Biochemist: The surface this minibinder covers on secreted protein NIS1, from Fusarium, consists mostly of strands, along with neighboring loops.

The target sequence is MRFSIAAASTALLALAEARITGIKVPKEIAVGEPFEAIIVRENYIQSVFDSSIVFGYAPEAQYPGTIGQIADSFALGKAESNKVEPLKKKLTIPEGTKGQGLITAALFSIYGASGSPTISEYNVTVTFGDKTSDEYVSSS

The starting binder is DDDDDDEEDEDEEAARRRRRRGLLREMERLLADISGFNPNQRQILAALLRVAKKDFLENDDEEYFRQNAKLFRAFYQRWKKEAEEAEQQ

Predicted complex (target, then binder):
């Protein structure tokens, strides 16, 4: 039974198509030290070309719905498009950032056969300080 | 003396680099003309250009570079039209 219906449903969800749906980062981040950001991916019915993702950071009081200051940027491309496995990228936040703030991301993609340009934005509230937590928090 | 395939690979690499540089200059030229764009739009285009500049230095993937430039151009043209329409009120 499990291998019949549930496997078929999982196989449909595991089609070759996928998209990025968010990011996860440590709840507390040591500035000046590298940490891993996790790019979350899920099955999707349409094909996606994920071109680039840009990570930023900002003190909470300063963030007006923009990316803030750039932490790093990564080309993705065909090799990292339409995959369901989480993607990990190392980031470092410059020293001098302290207190509650945001890790931000802007993802630039082309959706579907018609080539629809799309920007996706993700934000995660974190605490910048002198230690990096094992606990991760998800973007909204 | 080394008369092997490295010269052929360098010529092809130089051609790809020249084409990518042309796309990069186009993006720079467009970003110089963003009158009427809101701050978020300006930041997004700046981020796309920054990614392209980093990719230009680190990689030799013309297809990726073309697609990134296509995204930049698409967002630019969309927002340029919006800015012109807003000016006419």
């Amino acid at each position: 039974m499990r291998f019949s219906i549930a496997a078929a449903s999982t196989a449909l969800l595991a089609l070759a198509e996928a998209r990025i749906t968010g990011i996860k980062v440590p709840k507390e981040i040591a500035v000046g030290e590298p940490f891993e950001a996790i790019i979350v991916r899920e099955n999707y019915i349409q094909s996606v070309f994920d071109s680039s993702i840009v990570f930023g950071y900002a003190p909470e009081a300063q963030y007006p719905g923009t990316i803030g200051q750039i932490a790093d940027s990564f080309a993705l491309g065909k090799a990292e498009s339409n995959k369901v496995e989480p993607l990990k990228k190392k980031l470092t936040i410059p020293e001098g950032t302290k207190g509650q703030g945001l890790i931000t991301a802007a993802l630039f993609s082309i959706y579907g056969a018609s080539g629809s340009p799309t920007i996706s934005e993700y934000n995660v509230t974190v605490t910048f300080g002198d230690k990096t937590s094992d606990e991760y928090v998800s973007s909204s | 003396d080394d008369d092997d395939d490295d010269e052929e690979d360098e010529d092809e690499e130089a051609a790809r680099r020249r084409r990518r540089r042309g796309l990069l200059r186009e993006m720079e030229r467009l970003l110089a003309d963003i009158s009427g764009f809101n701050p978020n739009q300006r930041q997004i285009l700046a981020a796309l250009l920054r990614v392209a500049k980093k990719d230009f230095l680190e990689n030799d993937d013309e297809e990726y570079f073309r697609q990134n430039a296509k995204l930049f151009r698409a967002f630019y043209q969309r927002w340029k039209k919006e800015a012109e329409e807003a000016e006419q009120q």

Structural biologist: The binder's second and third helices lie against that surface. Every structure here is modelled and every binding outcome predicted, with nothing measured. Each variant is built on, and compared with, the best design so far, the incumbent.

Biochemist: Take N68L+F75L, in helix 3. Asn68 hydrogen-bonds to target Ser51 and Ser52, while Phe75 rests on target Phe108, Pro117, Thr118 and Ile119. Does this variant bind more tightly?

Structural biologist: No, predicted binding is far weaker. No reliable bound arrangement emerges, so new contacts are unknown. Leucine's side chain cannot hydrogen-bond to the serines, but either change could be responsible.

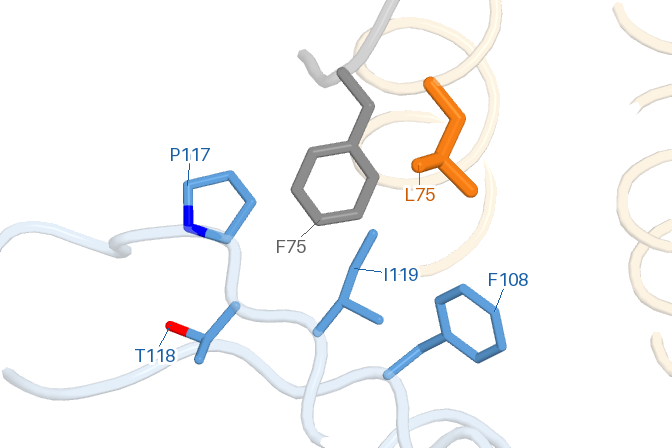
F75L beside target Phe108, Pro117, Thr118 and Ile119, with the old side chain gray, the new one orange and target residues blue. In every panel, a dashed line is a polar contact in that particular model; the description keeps to bonds found in a majority of the models.

Biochemist: A47L+F75I replaces that same phenylalanine and Ala47, which touches target Val54 from helix 2. Does it damage binding?

Structural biologist: It does; predicted binding suffers badly, again without a trustworthy pose. Leucine may crowd a spot where alanine fits, though its effect can't be separated from losing the ring.

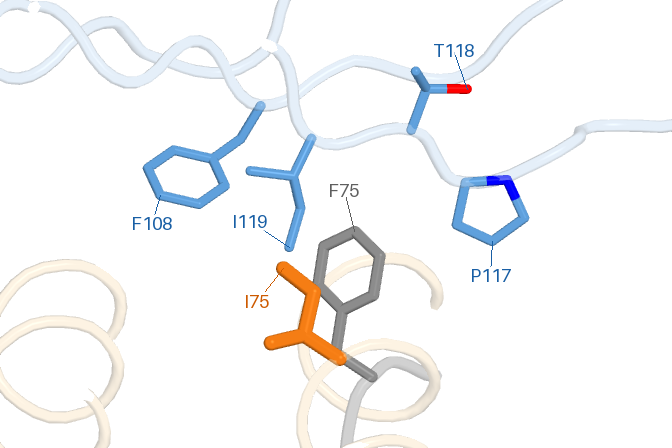
F75I with target Phe108, Pro117, Thr118 and Ile119.

Biochemist: Leu48 in helix 2 meets target Phe108, and Ala74 in helix 3 meets target Pro117. How would you describe the impact of L48W+A74G?

Structural biologist: Strongly negative, the prediction says, and the binder can't be placed with confidence. Tryptophan may be too bulky, and glycine tends to destabilize helices.

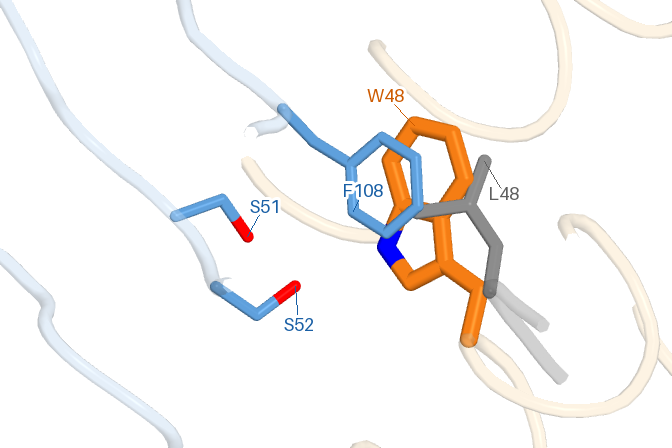
L48W with target Ser51, Ser52 and Phe108.

Biochemist: Asn40 in helix 2 grazes target Gly65 and Thr66. Tyr64 in helix 3 contacts target Phe49, Ser51, Ala75 and Gly77, hydrogen-bonding to Ser52 and the Ser51 backbone. What does N40V+Y64L do to the complex?

Structural biologist: Weakens it, as modelled. Val40 sits against target Gly65, and Leu64 keeps target Phe49, Ser51 and Ala75. Losing the hydrogen bonds and the reach to Gly77 plausibly contributes.

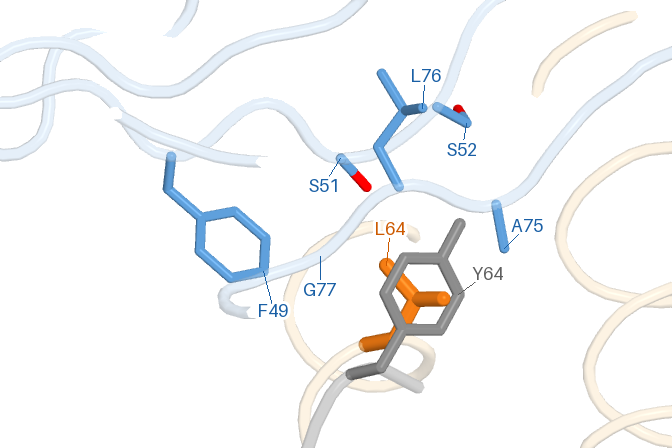
Y64L with target Phe49, Ser51, Ser52, Ala75 and Gly77.

Biochemist: In helix 3, Leu71 nestles among target Phe108, Ser109, Ile110 and Pro117, and Arg78 brushes that proline. Lys54 in helix 2 has no consistent partner. Is binding lost with K54R+L71I+R78A?

Structural biologist: Yes, predicted binding declines sharply, although Arg54 gains a salt bridge to target Asp72 and a hydrogen bond to the Ser73 backbone. Neither Ile71 nor Ala78 holds target Pro117, and binder Tyr64 loses some contacts. Together those losses may outweigh the gains.

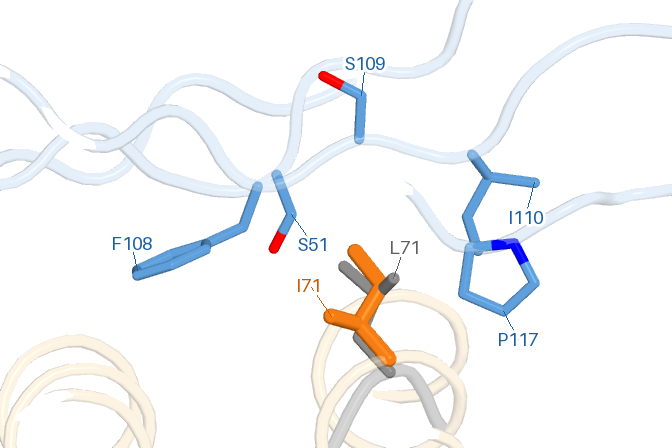
L71I with target Phe108, Ser109, Ile110 and Pro117.

Biochemist: L71V+R78E replaces the same neighbors of target Pro117. Is this variant a poorer binder than the incumbent?

Structural biologist: Yes, it is predicted to be much poorer. Val71 retains only target Phe108 and Ile110, and Glu78 makes no lasting contact. Reduced packing, the loss of Arg78, or their combination could explain it.

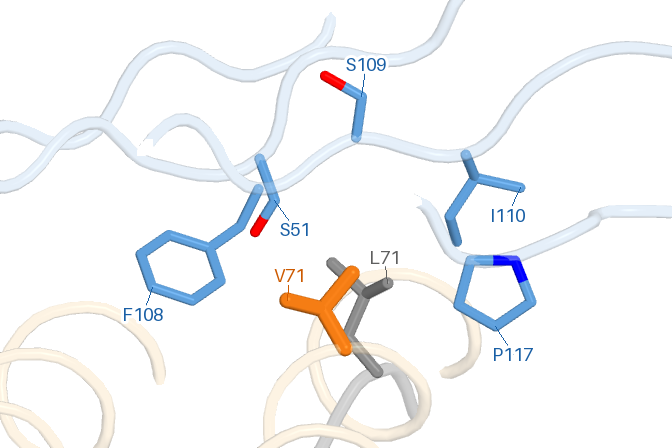
L71V with target Phe108, Ser109, Ile110 and Pro117.

Biochemist: In helix 3, Phe75 covers target Phe108 and Pro117 through Ile119, and Trp79 also leans on Ile119. Does F75M+W79M bind more tightly?

Structural biologist: No, computed binding is weaker. Met75 touches only target Ile119, Met79 disengages, and binder Tyr64 loses target Ser52 and Ala75. Flexible methionines probably cover this patch less well than the paired rings.

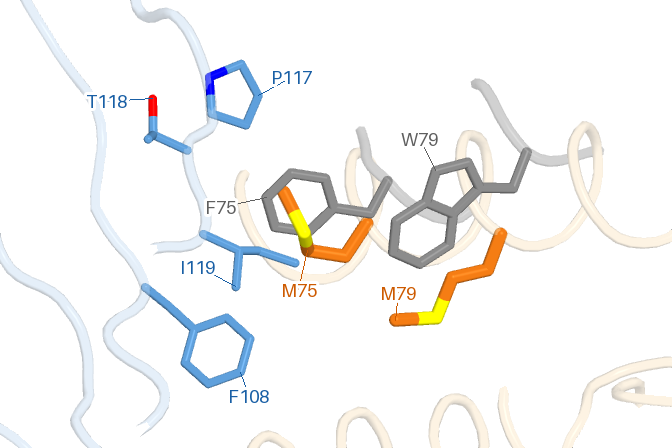
F75M+W79M with target Phe108, Pro117, Thr118 and Ile119.

Biochemist: In helix 2, Ile44 contacts target Phe108 and Asp55 skims target Ala75. In helix 3, Gln67 lies on target Phe49. Does I44L+D55I+Q67K damage binding?

Structural biologist: It doesn't; predicted binding improves, and this replaces the starting design as incumbent. Leu44 adds target Ile67, Lys67 adds target Ile110, and Ile55 has no regular partner. Binder Asn40 and Tyr64 gain hydrogen bonds to the target backbone at Gly65 and Leu76 respectively, though Tyr64 releases Ser52. Broader nonpolar packing may help, but no single change can take credit.

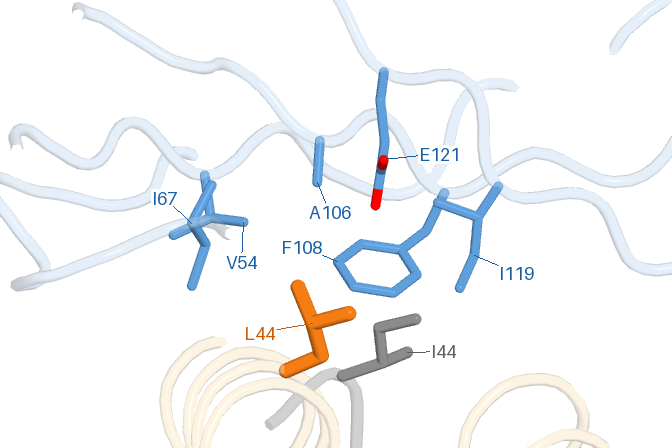
I44L with target Val54, Ile67 and Phe108.

Biochemist: Gln43 in helix 2 touches target Ile67 and Ile70 and hydrogen-bonds to the Gly68 backbone. Phe75 now covers target Pro117 through Ile119. What is the impact of Q43R+F75V?

Structural biologist: Negligible, going by the prediction, so the incumbent stays. Arg43 keeps the hydrogen bond without the packing, and Val75 reaches only target Ile119. New contacts from binder Leu44 to target Val54, and binder Val51 to target Ser73 and Phe74, may compensate. The ring at 75 seems dispensable in this combination.

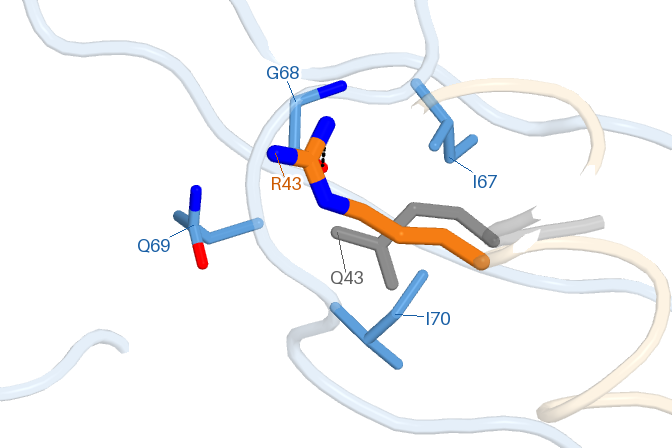
Q43R with target Ile67, Gly68, Gln69 and Ile70.

Biochemist: In helix 2, Arg50 lightly touches target Ile70 and Ser73. Lys54 now forms a salt bridge with target Asp72 and bonds to the Ser73 backbone. What does R50I+K54Q do to the strength of the complex?

Structural biologist: Nothing notable is predicted, and neither change is kept. Ile50 just brushes target Ser73, and Gln54 target Ala75. The lost salt bridge may be worth little, as is common where water competes for the charges.

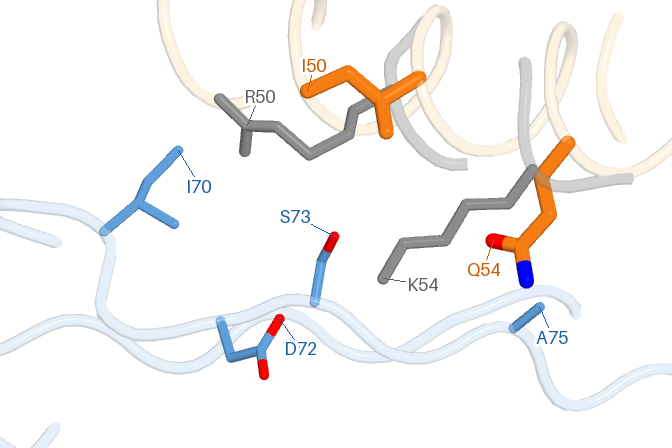
R50I+K54Q with target Ile70, Asp72, Ser73 and Ala75.

Biochemist: Gln43 still engages target Ile67, Gly68 and Ile70, and Asn68 hydrogen-bonds to target Ser51. Is binding lost with Q43R+N68H?

Structural biologist: No, a gain is predicted, making this the incumbent. Arg43 lies along those same residues without the backbone hydrogen bond, and His68 preserves the serine bond. Binder Val51, Ile55 and Leu71 pick up target Ser73, Ala75 and Ser109 respectively, while binder Asn40 loses its Gly65 bond and Trp79 leaves target Ile119. The helices may sit more snugly overall, but neither change is isolated.

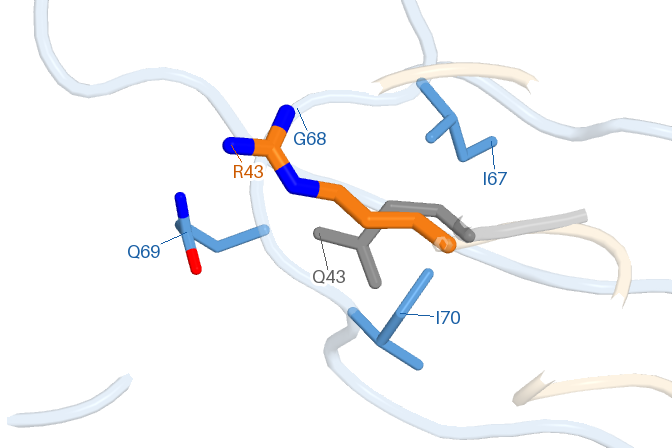
Q43R with target Ile67, Gly68, Gln69 and Ile70.

Biochemist: Along helix 2, Ala47 faces target Val54, and Val51 contacts target Ser52, Ser73, Phe74 and Ala75. Is A47L+V51T a poorer binder?

Structural biologist: Yes, far poorer in the prediction. Leu47 adds target Ile70, but Thr51 keeps only target Ala75, and binder Leu44, Ile55 and Leu71 all lose packing. Leucine may wedge the helix away, while threonine puts a polar hydroxyl where valine has a methyl group.

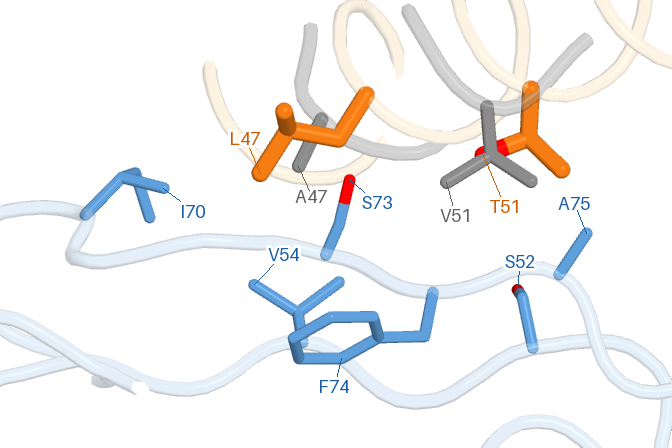
A47L+V51T with target Val54, Ile70, Ser73, Phe74 and Ala75.

Biochemist: Phe37 in a binder loop and Phe72 in helix 3 lack persistent target contacts, while Leu71 meets target Phe108 through Ile110 and Pro117. Does F37L+L71V+F72Y bind more tightly?

Structural biologist: No, predicted binding is essentially unchanged, and the incumbent stands. Leu37 and Tyr72 remain unengaged, and Val71 again keeps only target Phe108 and Ile110. Binder Tyr64 and His68 gain hydrogen bonds to target Ser52, perhaps offsetting that. So valine at 71 can be tolerated, here with Arg78 intact.

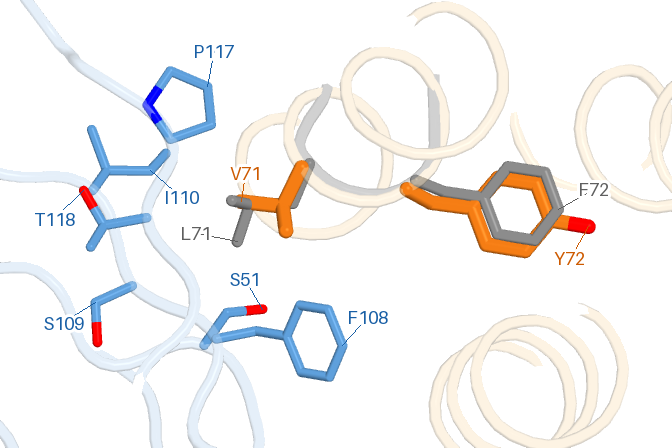
L71V+F72Y with target Phe108, Ser109, Ile110 and Pro117.

Biochemist: Pro39, early in helix 2, has no stable target partner. Tyr64 contacts target Phe49, Ser51 and Ala75 through Gly77, bonding to the Ser51 and Leu76 backbones. Does P39D+Y64E damage binding?

Structural biologist: It doesn't; computed binding improves, and both changes join the incumbent. Asp39 stays clear of the target. Glu64 lies against target Phe49, Gly77 and Lys78, hydrogen-bonding to the lysine's backbone. Binder His68 gains packing against target Phe49 and Ser51, and Trp79 against target Phe108. A negative charge probably suits the lysine's neighborhood, though aspartate might also stabilize the start of its helix.

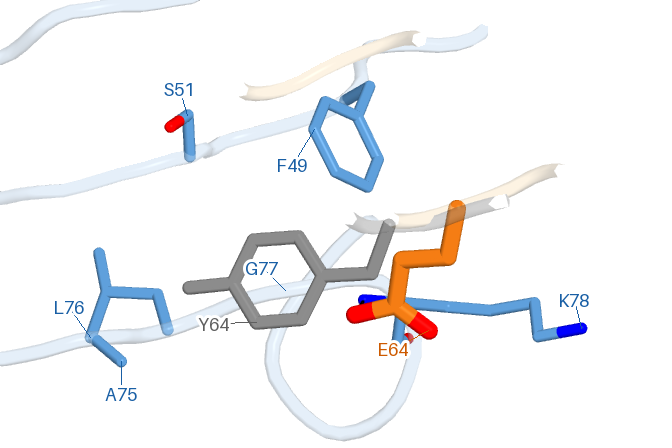
Y64E with target Phe49, Ser51, Gly77 and Lys78.

Biochemist: Arg43 now touches target Gly68 and Ile70, bonding to the glycine's backbone, and Phe75 covers target Phe108 and Pro117 through Ile119. How would you describe the impact of R43W+F75Y?

Structural biologist: Heavily negative, as predicted binding goes. Trp43 rests on target Gln69 and Ile70 without that bond. Tyr75 hydrogen-bonds to the target backbone from Pro117 through Ile119, but both it and Trp79 leave target Phe108. The new polar contacts may not repay the lost aromatic packing and arginine bond.

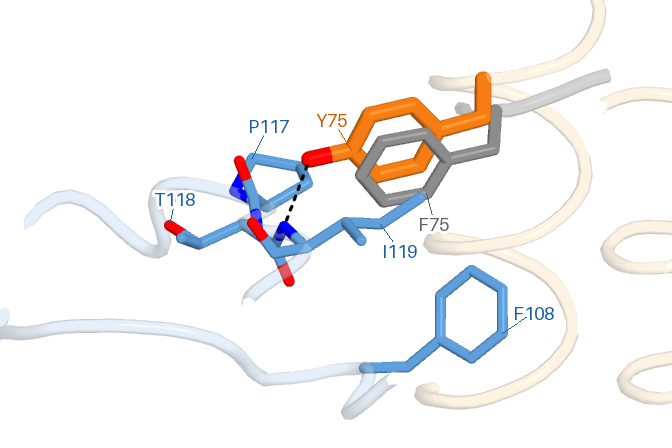
F75Y with target Phe108, Pro117, Thr118 and Ile119.

Biochemist: Leu48 contacts target Phe108, Arg50 grazes target Ile70, and Glu64 holds target Phe49, Gly77 and Lys78. What does L48F+R50A+E64Q do to the complex?

Structural biologist: Greatly weakens it, by prediction. Phe48 still meets target Phe108, Ala50 is out of contact, and Gln64 keeps target Phe49 and Gly77 but loses Lys78. Removing the negative charge is a plausible cause, as is extra bulk at 48.

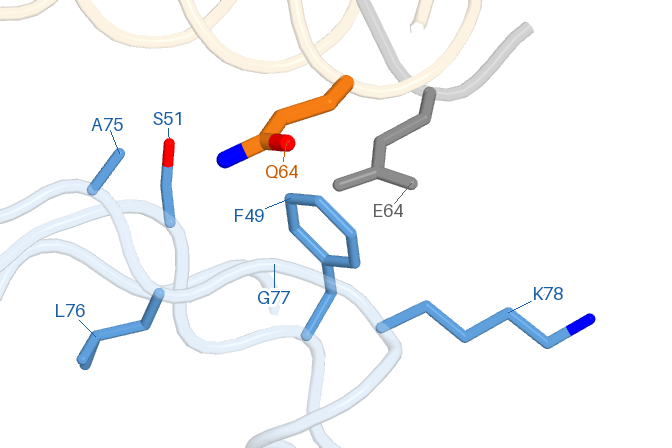
E64Q with target Phe49, Gly77 and Lys78.

Biochemist: Which design comes out best overall?

Structural biologist: The one carrying P39D+Q43R+I44L+D55I+Y64E+Q67K+N68H, which is predicted to bind far better than the start.

Its sequence is DDDDDDEEDEDEEAARRRRRRGLLREMERLLADISGFNDNQRRLLAALLRVAKKIFLENDDEEEFRKHAKLFRAFYQRWKKEAEEAEQQ

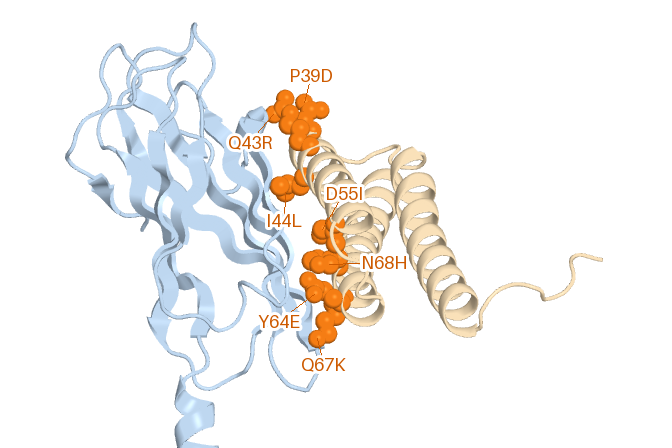
The whole final complex, with the target pale blue, the binder pale orange and side chains that differ from the start as orange spheres.

Biochemist: What does this target want from a binder?

Structural biologist: The predictions favor a nonpolar center with polar contacts around it, though individual preferences are inferred from grouped changes. On helix 2, they favor Leu44 and Leu48 against target Phe108, a small Ala47 against target Val54, and Val51 against target Ser73 through Ala75. On helix 3, hydrophobic Leu71, Ala74, Phe75 and Trp79 cover the patch around target Phe108 and Pro117, while Lys67 spans target Phe49 and Ile110.

Around these, they favor Asn40 and Arg43 bonding to the target backbone at Ile67 and Gly68, His68 bonding to target Ser51, and acidic side chains near target Lys78, where binder Glu64 bonds to the backbone and Asp61 forms a salt bridge.

They disfavor combinations that add bulk at binder positions 47 or 48, make 51 polar, neutralize Glu64, pair Trp43 with Tyr75, or remove both rings at 75 and 79. Smaller side chains at 71 or 75 are sometimes tolerated, but changing Leu71 and Arg78 together is best avoided.